Q: The starting design is a 118-residue nanobody: EVQLVESGGGLVQAGGSLRLSCAASGSRSIVYARRWYRQAPGKQRELVASIFNDGRIRYVDSVKGRFTISRDNAENTLYLQMNSLKPEDTAVYYCWDIRYGNVFREYWGQGTQVTVSS
Its target is a bacterial RidA family protein: MKVLPYSPYILKGNILFISGQLGINENNEIVSDDATEQFKQALKNLNNILLSTGFSKEDIVKTTIFITDESYFSQINEEFSKFFDNHKPTRTTIIVKALPKSAKVEIEAIAIK

Predicted structure:
């Protein structure tokens, strides 16, 4: 088992810092070549961190989304909206040259209780 | 393969007590949180109690003061002590935990029936 030089999250007091989530499965493999499917999985991975720490989607105050192509923006917005429902966290979206594992999308978040 | 196995369920009269156990096997992964959920007939599954690896404990309001969640890390066992049971506590009770490998992944037990008669 490899030991990474960073944590999947850090909970300090009432503030939860969540590392960037990729659309990977339990075998550390990108789940699909499709950006929308990658984003759905990344959101699932994010939600599981919330479950593991006792936070909820409504506690998320900041998100940063990295995409590798502007054409993904519309579908990313749709899935983001479905995931957060009536909650609207702050958000930065950045178009980047590349992401780890040749991923098409990545999301990080900060939550506060 | 991770397996969670509940035991200790059964039929009990209102006002009585039961102690549920959940034995975990099959992994050396770090467990970040453990929970009991329950599902009454025709209702959605609901959270009952949580214990986190940092020691925080949470209960749903309807069981506060009556139920106690605890763990024995040496035996990989989660417990739910249920006192002052009411007919509305009748449900299938499920053990749950969440573990980290490359991603966080939740695991569920098969459930144990608790029936509280008036």
């Amino acid at each position: 088992m490899k030991v990474l030089p960073y944590s999947p999250y850090i909970l300090k007091g009432n503030i939860l810092f969540i590392s960037g989530q990729l659309g990977i499965n339990e075998n550390n493999e990108i789940v699909s070549d499709d950006a929308t499917e990658q984003f759905k999985q990344a959101l699932k991975n994010l939600n599981n961190i919330l479950l593991s720490t006792g936070f909820s989607k409504e506690d998320i105050v900041k998100t940063t989304i990295f995409i590798t192509d502007e054409s993904y923006f519309s579908q990313i917005n749709e899935e983001f909206s479905k995931f957060f429902d009536n909650h609207k966290p702050t958000r930065t979206t950045i178009i980047v040259k590349a992401l780890p594992k040749s991923a098409k999308v990545e999301i990080e978040a900060i939550a506060i209780k | 393969e991770v397996q969670l196995v509940e035991s200790g369920g059964g039929l009990v009269q209102a006002g009585g007590s039961l102690r549920l156990s959940c034995a975990a096997s099959g992994s050396r992964s770090i467990v970040y949180a453990r929970r009991w959920y329950r599902q009454a007939p025709g209702k959605q599954r609901e959270l009952v109690a949580s214990i986190f690896n940092d020691g925080r404990i949470r209960y749903v309001d309807s069981v506060k003061g009556r139920f106690t969640i605890s763990r024995d890390n040496a035996e990989n066992t989660l417990y739910l002590q249920m006192n002052s049971l009411k007919p509305e506590d009748t449900a299938v009770y499920y053990c749950w935990d969440i573990r980290y490998g490359n991603v966080f992944r939740e695991y569920w037990g098969q459930g144990t029936q608790v029936t509280v008669s008036s």
How does the nanobody sit on it?

A: The structures are all predicted, and every binding outcome is computed from them rather than measured. Numbering runs sequentially along each chain, not by an antibody scheme.

The binder gathers around the target helix carrying N48, L51 and S52. In CDR1, Y32 meets target Y9, A33 lies against target S52, and R35 hydrogen-bonds to the backbone of target L51. In CDR2, F52 covers target S52, T53 and G54, R56 bonds to the T53 backbone, and R58 sits near the target's similarly charged K113.

In CDR3, W96, I98 and F104 lie along the helix, and Y100 touches target P8. Binder N102, V103 and R105 reach the target loop from I24 to N28.

Q: Each step is compared with the template, the best design so far. How would the binder substitution N102Y change the interaction with the target?

A: It likely wouldn't change the predicted binding, so the template stays. Asparagine hydrogen-bonds to the backbone of target E26 and touches N28. Tyrosine gives up that bond but spreads across target M1, E26, N27 and N28, apparently an even trade.

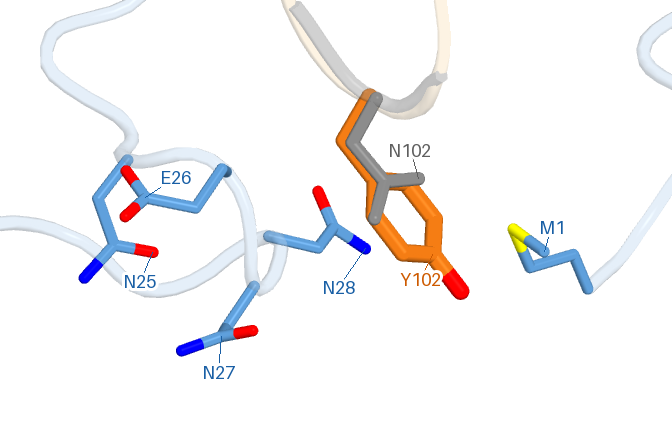
N102Y beside target M1 and N25 to N28, with the old side chain gray, the new one orange and target residues blue. These views use one predicted model apiece and draw its polar contacts as dashes; the text counts only contacts that most of the models share.

Q: Up, down, or flat: binding after V103I?

A: Flat, as modelled, and valine stays. Both side chains rest against target I24, N25, E26 and N45, so isoleucine's extra carbon finds no new partner.

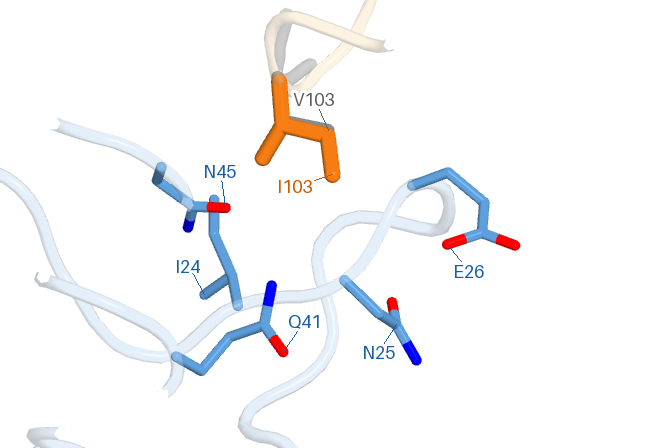
V103I with target I24, N25, E26, Q41 and N45.

Q: Does the Y100K variant gain or lose affinity compared with the template?

A: It gains predicted affinity and becomes the template. Lysine lies against target P8 as tyrosine does, which its long hydrocarbon stem allows. Over in CDR2, binder R58 gains a hydrogen bond to the backbone of target G54. A small shift in seating may be responsible, since the contact at position 100 doesn't itself explain the gain.

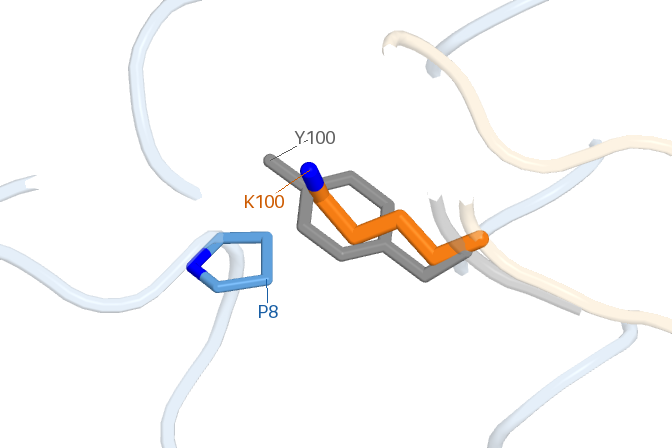
Y100K next to target P8.

Q: In the computational model, does N53I+N102Y+R105K+E106Q tighten or loosen the complex?

A: It tightens the modelled complex, and all four substitutions enter the template. Binder E106 only grazes target N48 and L51, whereas Q106 hydrogen-bonds to N48 and leans on L51. A neutral amide can both donate and accept hydrogen bonds, and may sit more easily beside leucine than a charge does.

Binder K105 keeps arginine's salt bridge to target E26 and also nestles against that residue. Y102 again trades a backbone bond for wider coverage of the loop. In CDR2, I53 just brushes target Y9, where asparagine has no steady partner. No single substitution can take the credit, though N102Y alone is neutral in the starting design.

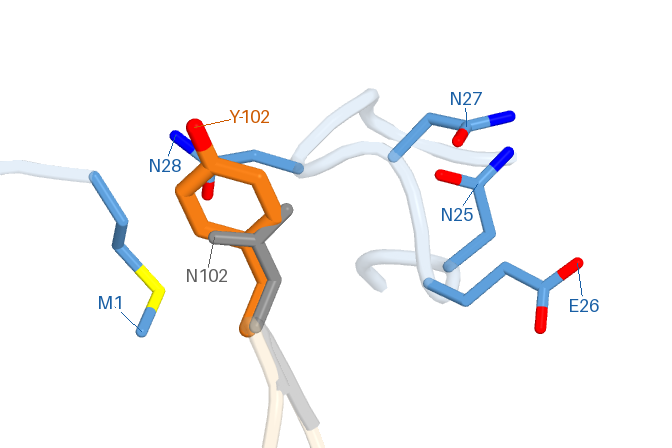
N102Y with target M1 and N25 to N28.

Q: Is binding preserved, improved, or reduced following R35M+R58N+I98M+Y102E?

A: Greatly reduced, by prediction, so the template holds. Replacing the arginines removes their hydrogen bonds to the target backbone at L51 and G54. Binder M98 adds contact with L51, but E102 loses target M1 and brings a negative charge near target E26. Binder V103 also parts from target N45, and Q106 from L51. Lost bonds and charge repulsion are plausible causes that this step can't separate.

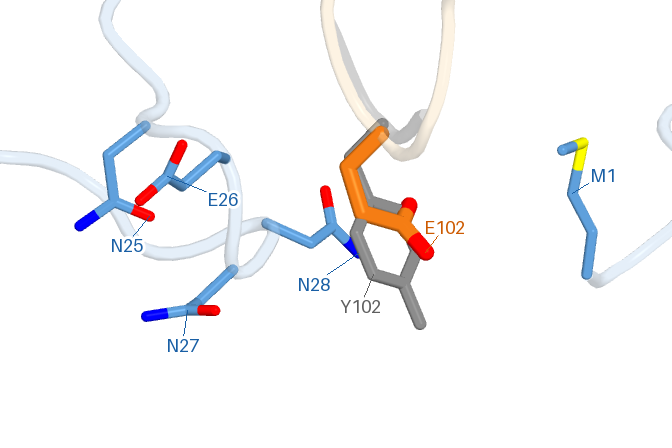
Y102E with target M1 and N25 to N28.

Q: Is A33S harmful or helpful to the complex?

A: Neither; it is computed to be roughly neutral, and alanine stays. Serine is nearly as small and touches the same target S52, with no new bond from its hydroxyl.

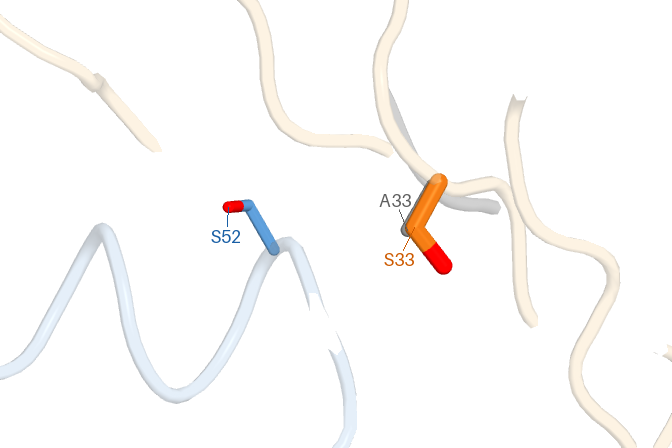
A33S beside target S52.

Q: How would Q106F change the interaction?

A: It is expected to weaken it, so glutamine stays. Phenylalanine still touches target N48 and L51, but cannot make the hydrogen bond to N48. That suggests the polar bond is worth more here than added hydrophobic surface.

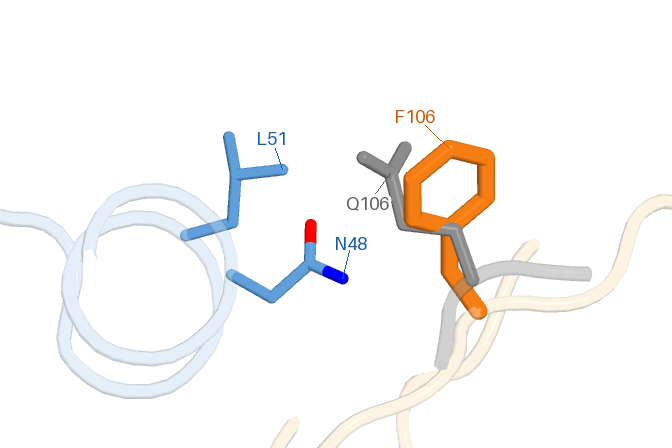
Q106F with target N48 and L51.

Q: Does binding go up, go down, or stay flat after A33Q?

A: Far down in the prediction, and the variant is dropped. Glutamine leaves target S52 and hydrogen-bonds to the backbone of target L51, while binder R35 loses its own bond to that backbone and binder F52 loses contact with S52. With serine tolerated, the likely problem is size: a longer side chain seems to displace its neighbours.

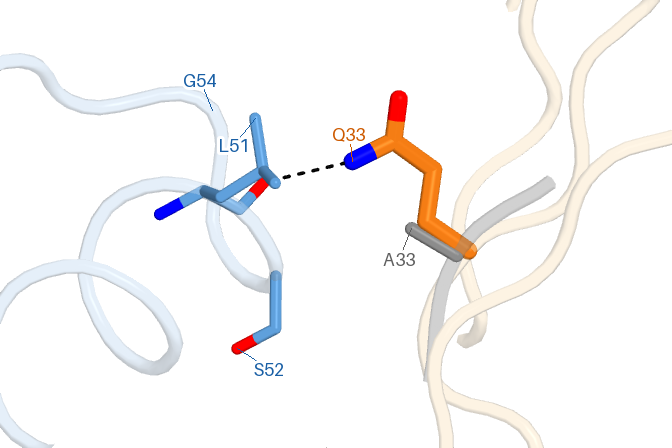
A33Q with target L51, S52 and G54.

Q: Explain whether F52H gains or loses affinity against the template.

A: It loses predicted affinity and isn't kept. Phenylalanine covers target S52, T53 and G54 at the end of the helix. The smaller, more polar histidine exchanges that coverage for a hydrogen bond to the S52 backbone, and binder Q106 loses its hold on target N48 and L51. The new bond apparently doesn't repay those losses.

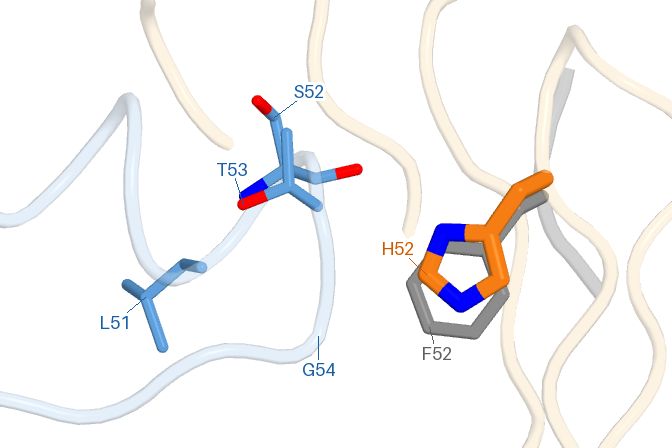
F52H with target L51 to G54.

Q: In the model, does F104Y tighten or loosen the complex?

A: It loosens the modelled complex, so phenylalanine stays. Either ring sits among target P8, Y9, N48, I49 and S52, and the binder backbone here keeps its hydrogen bond to N48. The contacts don't explain the loss; perhaps the added hydroxyl is costly to bury in this partly hydrophobic spot.

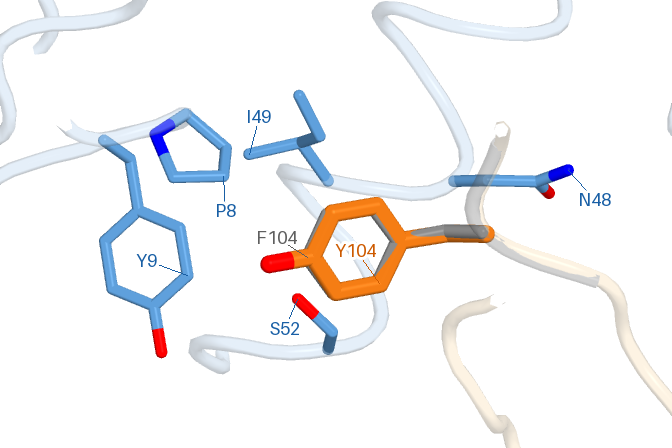
F104Y among target P8, Y9, N48, I49 and S52.

Q: Following Y32Q, is binding preserved, improved, or reduced?

A: Preserved, as computed, and the template is unchanged. Tyrosine rests against target Y9, while glutamine hydrogen-bonds to it and also touches target S52. Binder Q106 slips from target L51. Position 32 seems able to engage Y9 through either a ring or an amide.

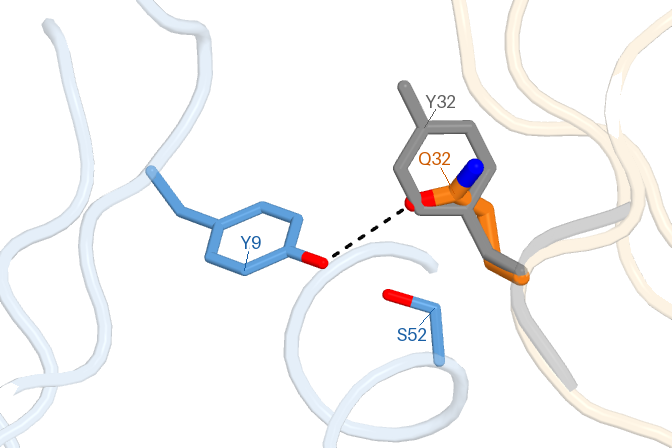
Q32, from Y32Q, with target Y9 and S52.

Q: Is F52W+R56K+I98K+F104W harmful or helpful?

A: It is predicted to be very harmful and is set aside. The variant can't be placed reliably on the target, so its contacts are unknown. In the template, binder F52, I98 and F104 fit against the helix, and R56 bonds to the backbone of target T53. Larger rings could crowd that fit, and K98 could bury a charge, but neither idea is tested separately.

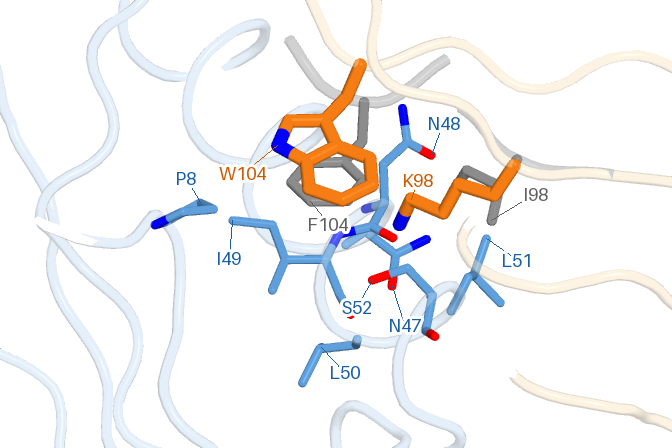
F104W+I98K laid onto the template's pose, with target P8 and N47 to S52.

Q: How would Y32D+R58K+W96F+F104Y change the interaction?

A: It would sharply weaken predicted binding, so none of it carries forward. Binder D32 hydrogen-bonds to target Y9 in place of the ring contact. K58 loses the bond to target G54 yet stays near the positive K113. The smaller F96 loses steady contact with target L51, as does Q106, although binder R35 now leans on it. Y104 keeps its contacts. Since F104Y is unfavorable alone, it probably contributes, with the other shares unresolved.

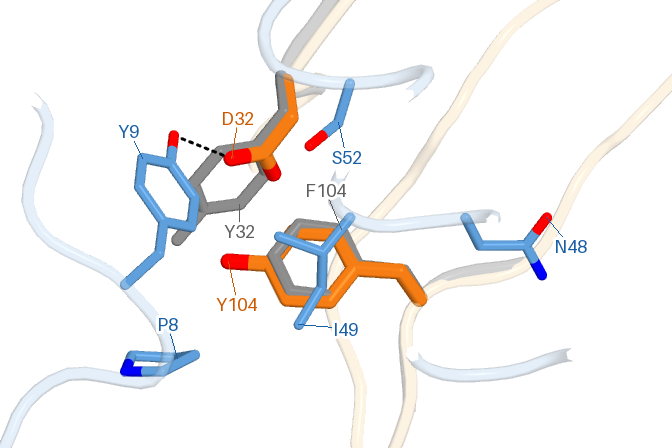
F104Y+Y32D with target P8, Y9, N48, I49 and S52.

Q: Up, down, or flat: binding after R58M+G101Y+Y102R+V103E?

A: Steeply down, as modelled, and the template stands. Binder M58 removes the like-charge pairing with target K113, but also the bond to G54. Y101 makes fuller contact with target M1 than glycine does, and binder R35 settles against target L51. R102 touches target N27 and bonds to its backbone, giving up tyrosine's wider coverage. E103 loses target N45 and puts an acid beside hydrophobic I24 and acidic E26. That mismatch is a reasonable suspect, though it isn't isolated.

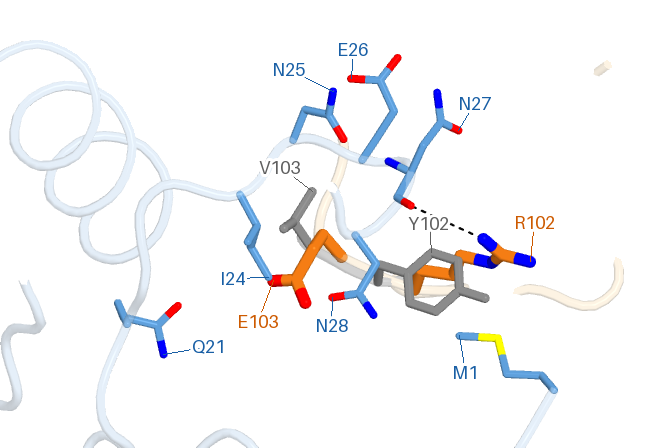
V103E+Y102R with target M1, Q21 and I24 to N28.

Q: Does F52L gain or lose affinity relative to the template?

A: It loses computed affinity, and phenylalanine remains. Leucine holds target T53 but not S52 or G54, and binder R56 loses its bond to the T53 backbone. Together with histidine, this suggests the site favors a broad nonpolar ring, with neither a ring nor hydrophobicity alone being enough.

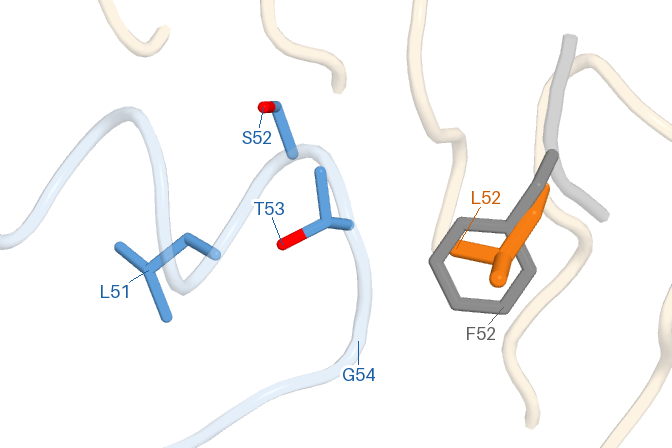
F52L with target L51 to G54.

Q: In the model, does I98Y tighten or loosen the complex?

A: It greatly loosens the modelled complex and isn't adopted. Isoleucine fits against target N48 and S52, whereas the tyrosine variant yields no dependable arrangement to inspect. The bulky ring may simply lack room against the helix.

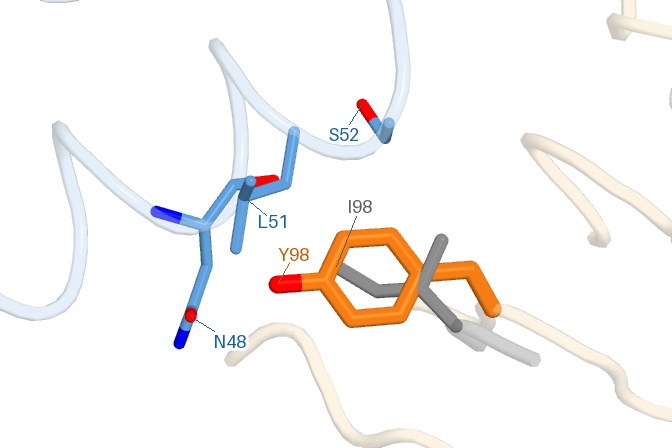
I98Y with target N48, L51 and S52.

Q: Which design comes out best overall?

A: The one carrying N53I+Y100K+N102Y+R105K+E106Q, which has a confidently modelled interface and is predicted to bind far better than the start. Its sequence is: EVQLVESGGGLVQAGGSLRLSCAASGSRSIVYARRWYRQAPGKQRELVASIFIDGRIRYVDSVKGRFTISRDNAENTLYLQMNSLKPEDTAVYYCWDIRKGYVFKQYWGQGTQVTVSS

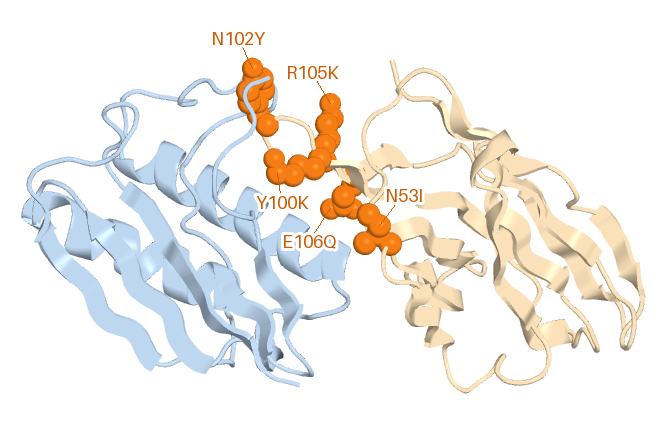
The whole final complex, with the target pale blue, the binder pale orange and side chains that differ from the start as orange spheres.

Q: What does this target want from a binder?

A: The predictions favor a close fit around the target's N48 to G54 stretch. On the binder, that means phenylalanine at 52 and 104, isoleucine at 98, a small residue at 33, and glutamine at 106 to bond with target N48. Lysine is preferred to tyrosine at 100. The best design also keeps W96 against target L51, arginines at 35, 56 and 58 bonding to the target backbone, and a positive charge at 105 facing target E26, though the evidence for these comes only from contacts and combined substitutions.

There is some latitude: tyrosine or glutamine at 32, asparagine or tyrosine at 102, and valine or isoleucine at 103. The predictions argue against bulk at 33 or 98, a hydroxyl on the ring at 104, smaller replacements at 52 and, more tentatively, acidic side chains facing the target's E26 loop.